Mutating a helical minibinder against a Chryseobacterium ketosteroid isomerase-like protein

Target, the ketosteroid isomerase-like protein: MMENIRNIADEFNSNYEKLWNAFDFDSLSNLYSEHSILVGYEIVQDRGNIIKSLEQIVDQGWTTIKIQTQLVSSVDPDTILVANIYEAFNSKNTEQQSMKTKSSHVLKRIGDAWQTVMHSAFQNPGYSYMLLSSQYFQIFHVYGF

Starting binder, 65 residues: MSFDREVVYEILDILLEVAKTTSDPETPIQIAKALHQLAEAANEGDQEEIDEIKEEIRELHEENQ

A model of the two together, with the target as the first chain:
């Protein structure tokens, strides 16, 4: 009997979204492996540092996210690649439309739980989607969800 | 889905190594793009694209040495 990898990814993403939207960073930290890496605007190593970075994103007003599982691939029974479309909403800047971007996870089964060991995303929350190659502040920064 | 998982393991190892050691501000976006492309290629079983990704990140690794 084969495990449904789409269900695993959907449950991971649903749980991630729920915990972020509830500001439950203690529980959210358990979705990251101890030595995981977040690749976004900058690279953040290790669970503790990653959670601090996520708290800062929420402090900037990005209090609500929505995650859609785009595709899933099993590398082996304990390793899944997940690609997502995510949307982030800023409670401090209601004039700006939500930020939509793509994110990815490398999920590993660790014990009975699935954790992300590598979390990446394109585009920084709050960045203008109008990116001009000649604009200094337009350096593409990716971080988040 | 049919692809060489050993090539995927190599790609992931290189991406992690580059992520842990890079000081190049352009590298984070290149890693994120490569990981997303890898997920898409693996989902499609597109071995040719997977091999191309491997070569691209080998070049990225060399640039970060």
């Amino acid at each position: 009997m084969m495990e449904n990898i789409r269900n695993i990814a959907d449950e991971f993403n649903s749980n991630y979204e729920k915990l972020w939207n509830a500001f439950d960073f203690d529980s959210l930290s358990n979705l990251y492996s101890e030595h995981s890496i977040l690749v976004g605007y900058e690279i953040v190593q290790d669970r503790g540092n990653i959670i601090k970075s996520l708290e800062q994103i929420v402090d900037q007003g990005w209090t609500t996210i929505k995650i859609q599982t785009q595709l899933v691939s099993s590398v082996d029974p304990d390793t899944i690649l997940v690609a997502n479309i995510y949307e982030a909403f800023n409670s401090k800047n209601t004039e700006q439309q939500s930020m939509k971007t793509k994110s990815s996870h490398v999920l590993k089964r660790i014990g009975d739980a699935w954790q992300t060991v590598m979390h990446s995303a394109f585009q920084n929350p709050g960045y203008s989607y109008m990116l001009l190659s000649s604009q200094y502040f337009q350096i593409f920064h990716v971080y988040g969800f | 889905m049919s692809f060489d998982r050993e090539v995927v393991y190599e790609i992931l190892d290189i991406l992690l190594e580059v992520a842990k050691t890079t000081s190049d501000p352009e590298t984070p976006i290149q890693i994120a793009k490569a990981l997303h492309q890898l997920a898409e290629a693996a989902n499609e079983g597109d071995q040719e694209e997977i091999d191309e990704i491997k070569e691209e990140i080998r070049e990225l690794h060399e640039e970060n040495q």

The site lay mostly on the target's β-strands. Binder helix 1 ran across target V75, V106, M118 and I37. Helix 2 covered a stretch from target I43 and the loop residue F122 to L81 and L71, with serines set among the hydrophobic side chains. All structures and binding effects here, however plausible, were computed rather than measured. Each variant was made from the current lead, initially the starting binder, and compared with it.

K20L, in helix 1, was predicted to bind worse. The lysine had rested against target I37 and Q45, whereas leucine reached only Q45. Binder A19 also left target I37, and binder N43 lost its hydrogen bond to the target V72 backbone, suggesting a small shift in how the binder sat.

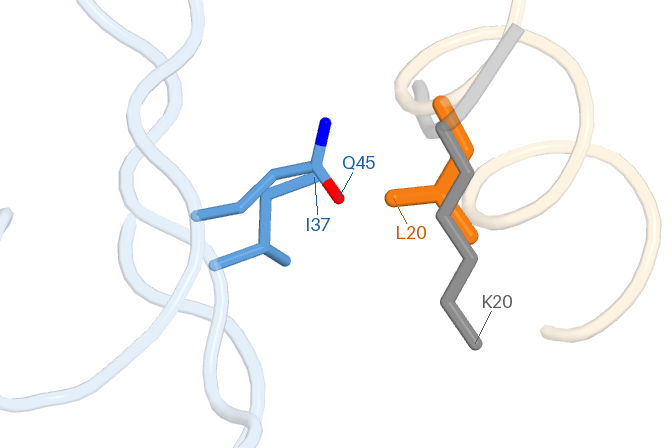
K20L, with the old side chain in gray, the new one in orange, and target I37 and Q45 in blue. Each close-up shows one of several predicted models, with close polar atoms joined by dashes; the text goes by what most predictions agree on, which may be fewer bonds.

With L12D, predicted affinity fell sharply. This helix 1 leucine had lain against target V106, and the variant could not be placed reliably on the target. The likely cost was burying a charge on a hydrophobic surface.

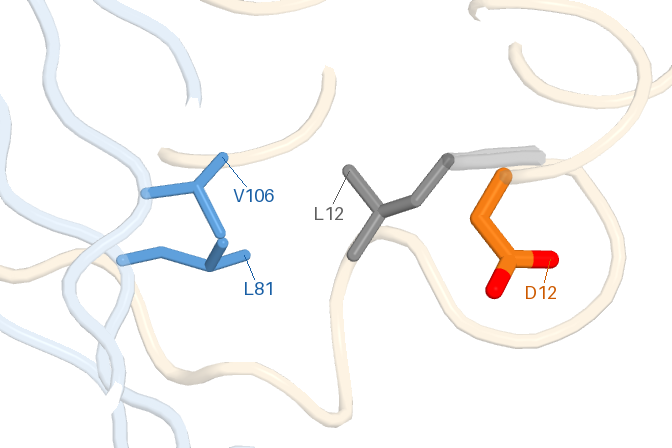
L12D, overlaid on the earlier pose, with target L81 and V106.

L35D/H36A/N43E, in helix 2, was strongly disfavored by the calculation. Binder L35 had covered target S104, V106 and M118, while H36 and N43 had hydrogen-bonded to target S104 and V72, respectively. No dependable complex emerged. An aspartate on the hydrophobic patch was a plausible cause, but the mutations were not tested separately.

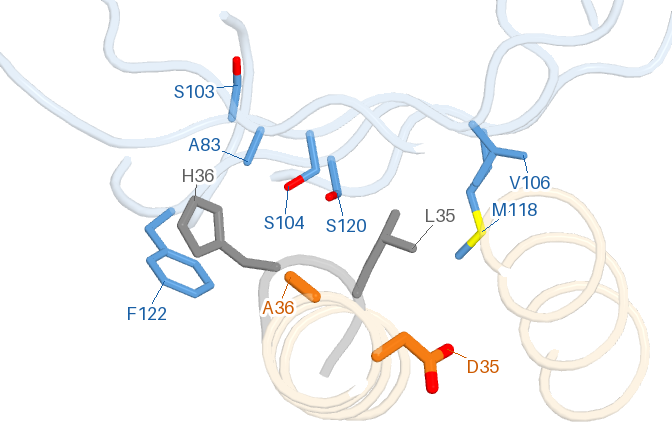
H36A and L35D, overlaid on the earlier pose, with target A83, S104, V106 and M118.

F3Y, in the binder's N-terminal loop, was expected to reduce affinity. Phenylalanine had only grazed target S73, S74 and V75, while tyrosine hydrogen-bonded to S73 and the S74 backbone. The contacts did not explain the loss, though the new bonds may not have repaid the cost of removing water from these groups.

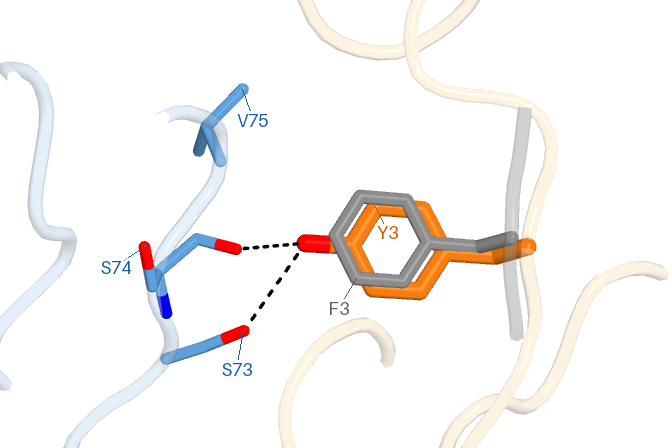
F3Y beside target S73, S74 and V75.

A19F was predicted to bind much worse. The helix 1 alanine had fitted against target I37 and I43, and with phenylalanine the binding mode became uncertain. A space suited to a methyl group probably could not hold a ring.

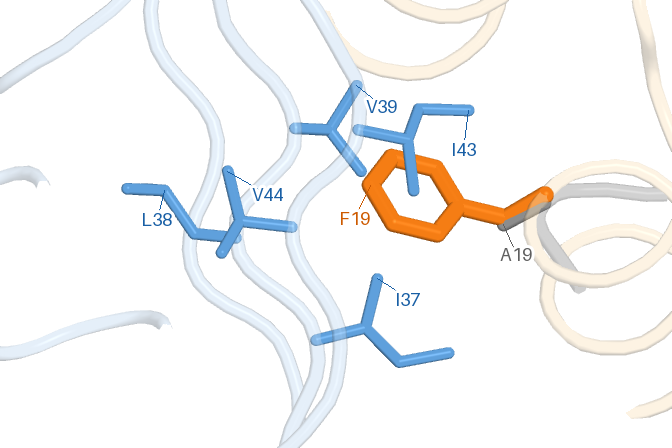
A19F, overlaid on the earlier pose, with target I37, V39 and I43.

Predicted affinity dropped steeply for K20Q/A42Y/N43V. Binder K20 had touched target I37 and Q45. Late in helix 2, the A42 backbone had hydrogen-bonded to target S73, and N43 to target V72. The variant had no trustworthy placement. Tyrosine may have crowded the strand, and valine lacks a polar side chain, but no single cause could be assigned.

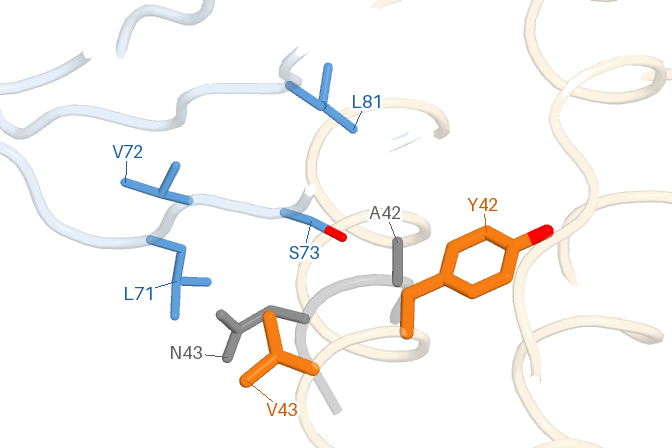
N43V and A42Y with target L71, V72, S73 and L81.

The calculation strongly disfavored A19G/E26D/L38V. Binder residue 19 nearly lost touch with target I37 and I43, as did residue 38, in helix 2, with target L81. Residue 26 made no lasting contact in either form. Binder Y9 gained packing against target D76, but the shortened side chains probably left gaps, and glycine may have loosened helix 1.

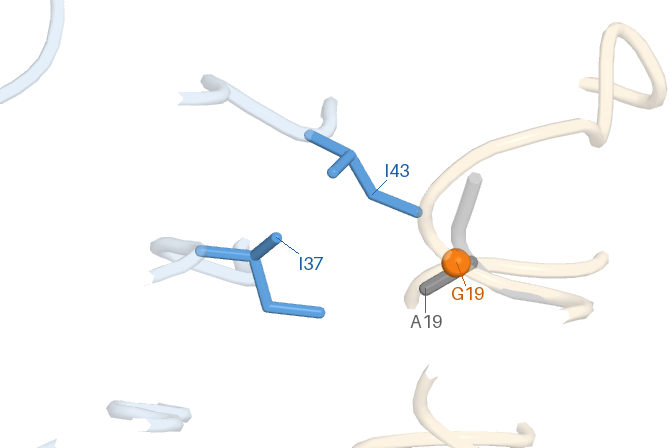
A19G with target I37 and I43.

A32K/L35F/L38S was expected to reduce affinity greatly. In helix 2, A32 had faced target F122, L35 the patch around target V106, and L38 target L81. No convincing bound arrangement was found. Added charge, added bulk and lost hydrophobic contact could each have contributed.

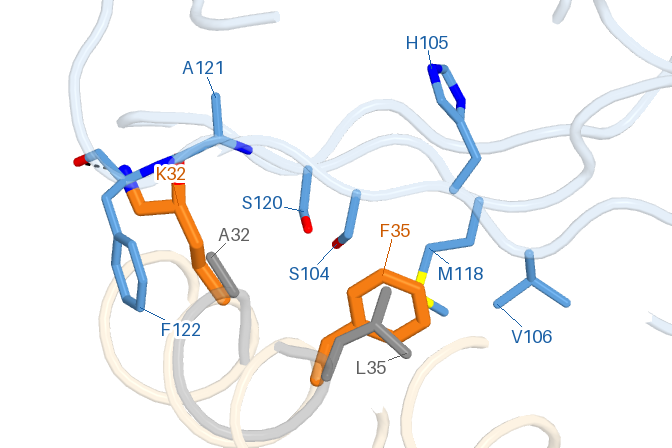
L35F and A32K with target S104, V106, M118 and F122.

K33R, in helix 2, was predicted to bind better and became the current lead. Lysine had leaned on target F122, while arginine only brushed it, so the contacts offered no explanation for the gain.

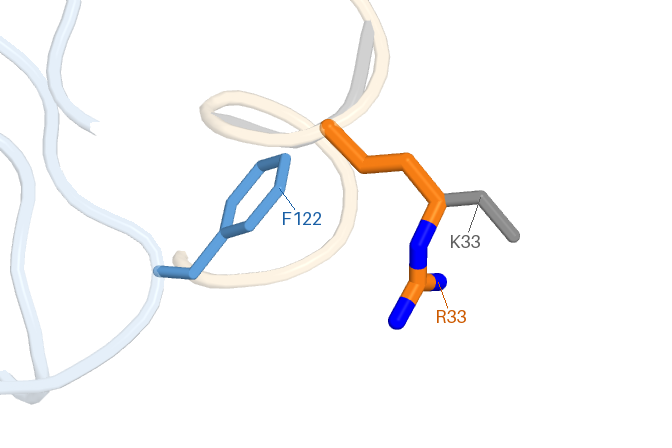
K33R beside target F122.

With F3Y/L35M/E40M, predicted affinity fell. Binder residue 3 exchanged packing on target V75 for hydrogen bonds to S73 and S74. Binder M35 kept target S104 and M118 but traded V106 for S120, and M40, in helix 2, met target L71 as glutamate had. F3Y had already been disfavored alone, so the methionines' effect remained unclear.

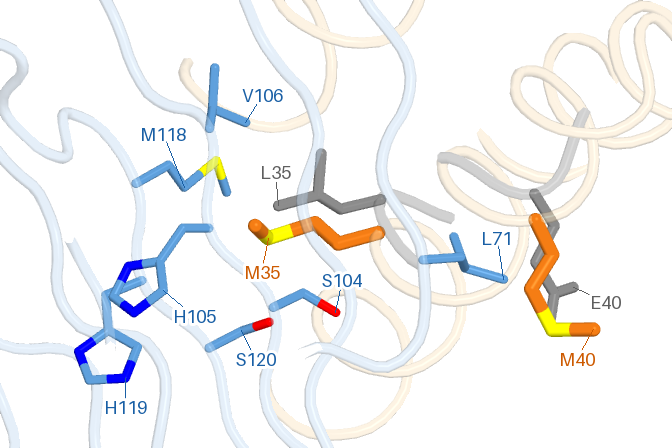
L35M and E40M with target L71, S104, V106, M118 and S120.

K20F was heavily disfavored by the calculation. The ring retained lysine's contacts with target I37 and Q45, but binder A19 again came away from I37. Both hydrophobic replacements at position 20 shared this loss, suggesting that the slender, flexible lysine let its neighbor sit closer.

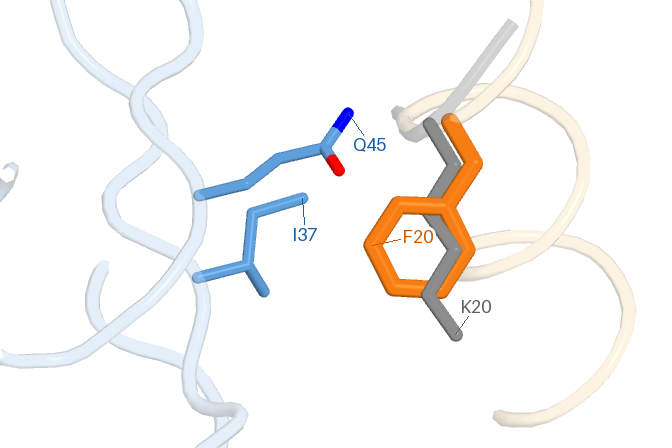
K20F with target I37 and Q45.

Predicted affinity rose with I29M, which was carried forward alongside K33R. In the current lead, this isoleucine early in helix 2 had only skimmed target F122. Methionine lay against target Y41, F122 and Y143. Its longer, unbranched chain probably reached the aromatic rings more easily, and its polarizable sulfur suits such neighbors.

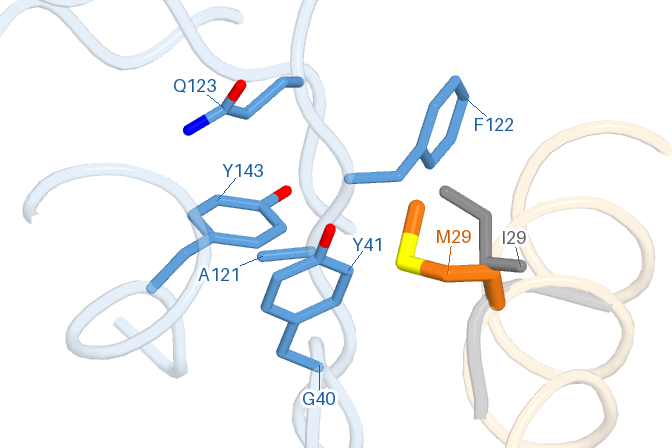
I29M with target Y41, F122 and Y143.

P28A/A32N/A39I, all in helix 2, was expected to enhance affinity and became the current lead. Binder A28 kept proline's contact with target I43. Where alanine had simply touched target F122, N32 also packed against target V39 and S120, hydrogen-bonding to S120 and the V39 backbone. Binder I39 settled onto target L81, V82 and A83, a patch that alanine had scarcely reached.

Elsewhere, the binder K20 backbone gained a hydrogen bond to target Q45. Binder H36 lost its contact with target A83 and its bond to S104, and binder A42 its bond to target S73. The added packing and polar pairing apparently outweighed these losses, although no mutation could be credited individually.

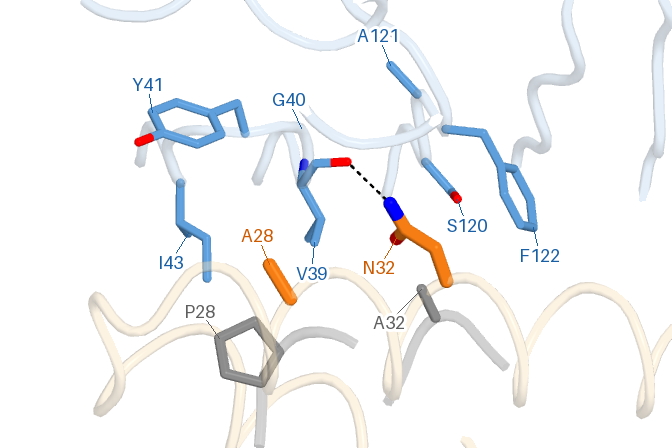
A32N and P28A with target V39, I43, S120 and F122.

Y9R, in helix 1, left predicted affinity about level and was not kept. Tyrosine had covered target V75 and hydrogen-bonded to D76, whereas arginine formed a salt bridge with D76 and left V75. Binder F3 also lost target V75, and binder L35 lost target M118, while the binder N43 backbone gained a bond to target S73. Polar gains seemed to offset lost packing.

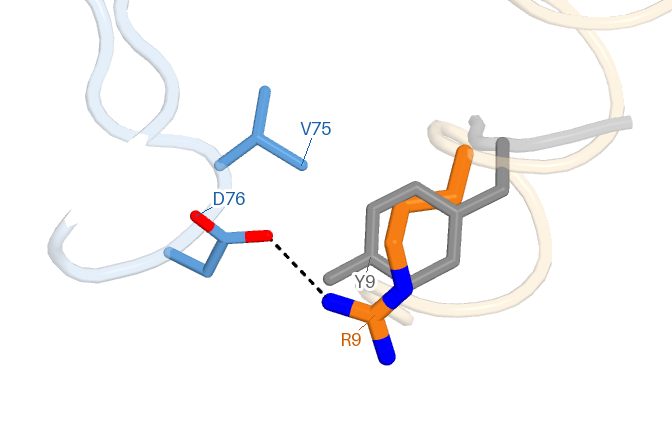
Y9R with target V75 and D76.

A28F/I31F/N43M was predicted to bind far worse, and the binder took up a different pose. Its residue 28 moved from target I43 to K102, S103 and F122. Residue 31, also in helix 2, left target V39 without finding a steady partner, and residue 43 exchanged its bond to target V72 for contact with I37. The rings may have been too bulky for the original fit.

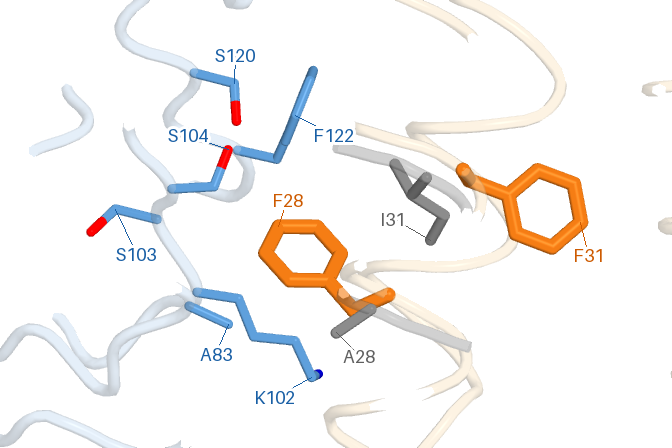
A28F and I31F, with the old binder overlaid on the new pose, near target K102, S103 and F122.

The reversion R33K made essentially no difference to predicted affinity, and arginine stayed. Both side chains made only glancing contact with target F122. Arginine's earlier advantage may therefore have depended on the surrounding sequence, which had since changed.

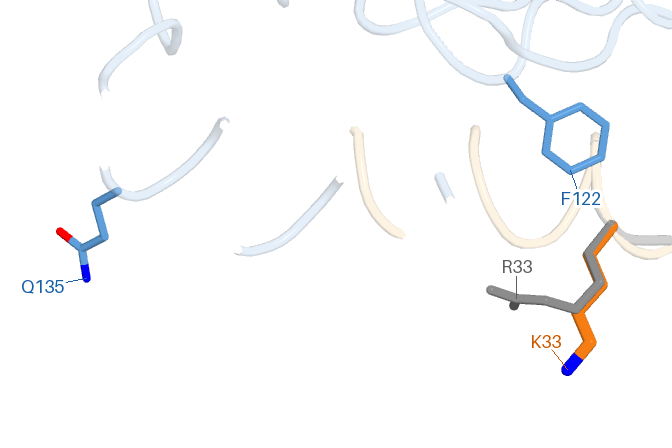
R33K with target F122 and Q135.

The best design carried P28A/I29M/A32N/K33R/A39I. It was predicted to bind far better than the starting binder, and its interface was modelled with confidence.

Final binder: MSFDREVVYEILDILLEVAKTTSDPETAMQINRALHQLIEAANEGDQEEIDEIKEEIRELHEENQ

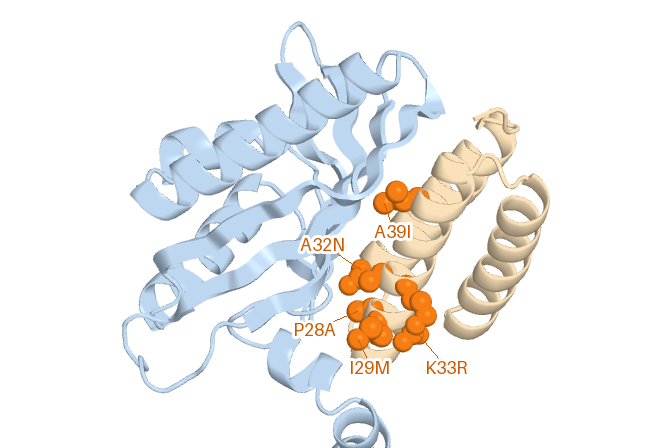
The final complex, with the target in pale blue, the binder in pale orange and the mutated side chains as orange spheres.

Overall, the predictions favored closely fitted hydrophobic side chains across the target's strands: binder L12 and L35 over target V106, L16 on target M118, I31 on target V39, and L38 and I39 around target L81. Binder F3, V8 and Y9 covered target V75, with arginine tolerated at position 9. Near target F122, methionine was preferred to isoleucine at binder position 29, while lysine or arginine served at 33. Polar residues fitted where they had partners, as binder N32 did with target V39 and S120, and binder N43 with target V72. The support for A28, N32 and I39 applied to them as a set.

The predictions also favored keeping alanine at binder position 19, lysine rather than a hydrophobic residue at 20, and phenylalanine rather than tyrosine at 3, despite tyrosine's extra hydrogen bonds. They argued against aspartate at 12 and, on the evidence of combined mutations only, against charge at 35, smaller side chains at 38, and aromatic bulk at 28, 31 or 42.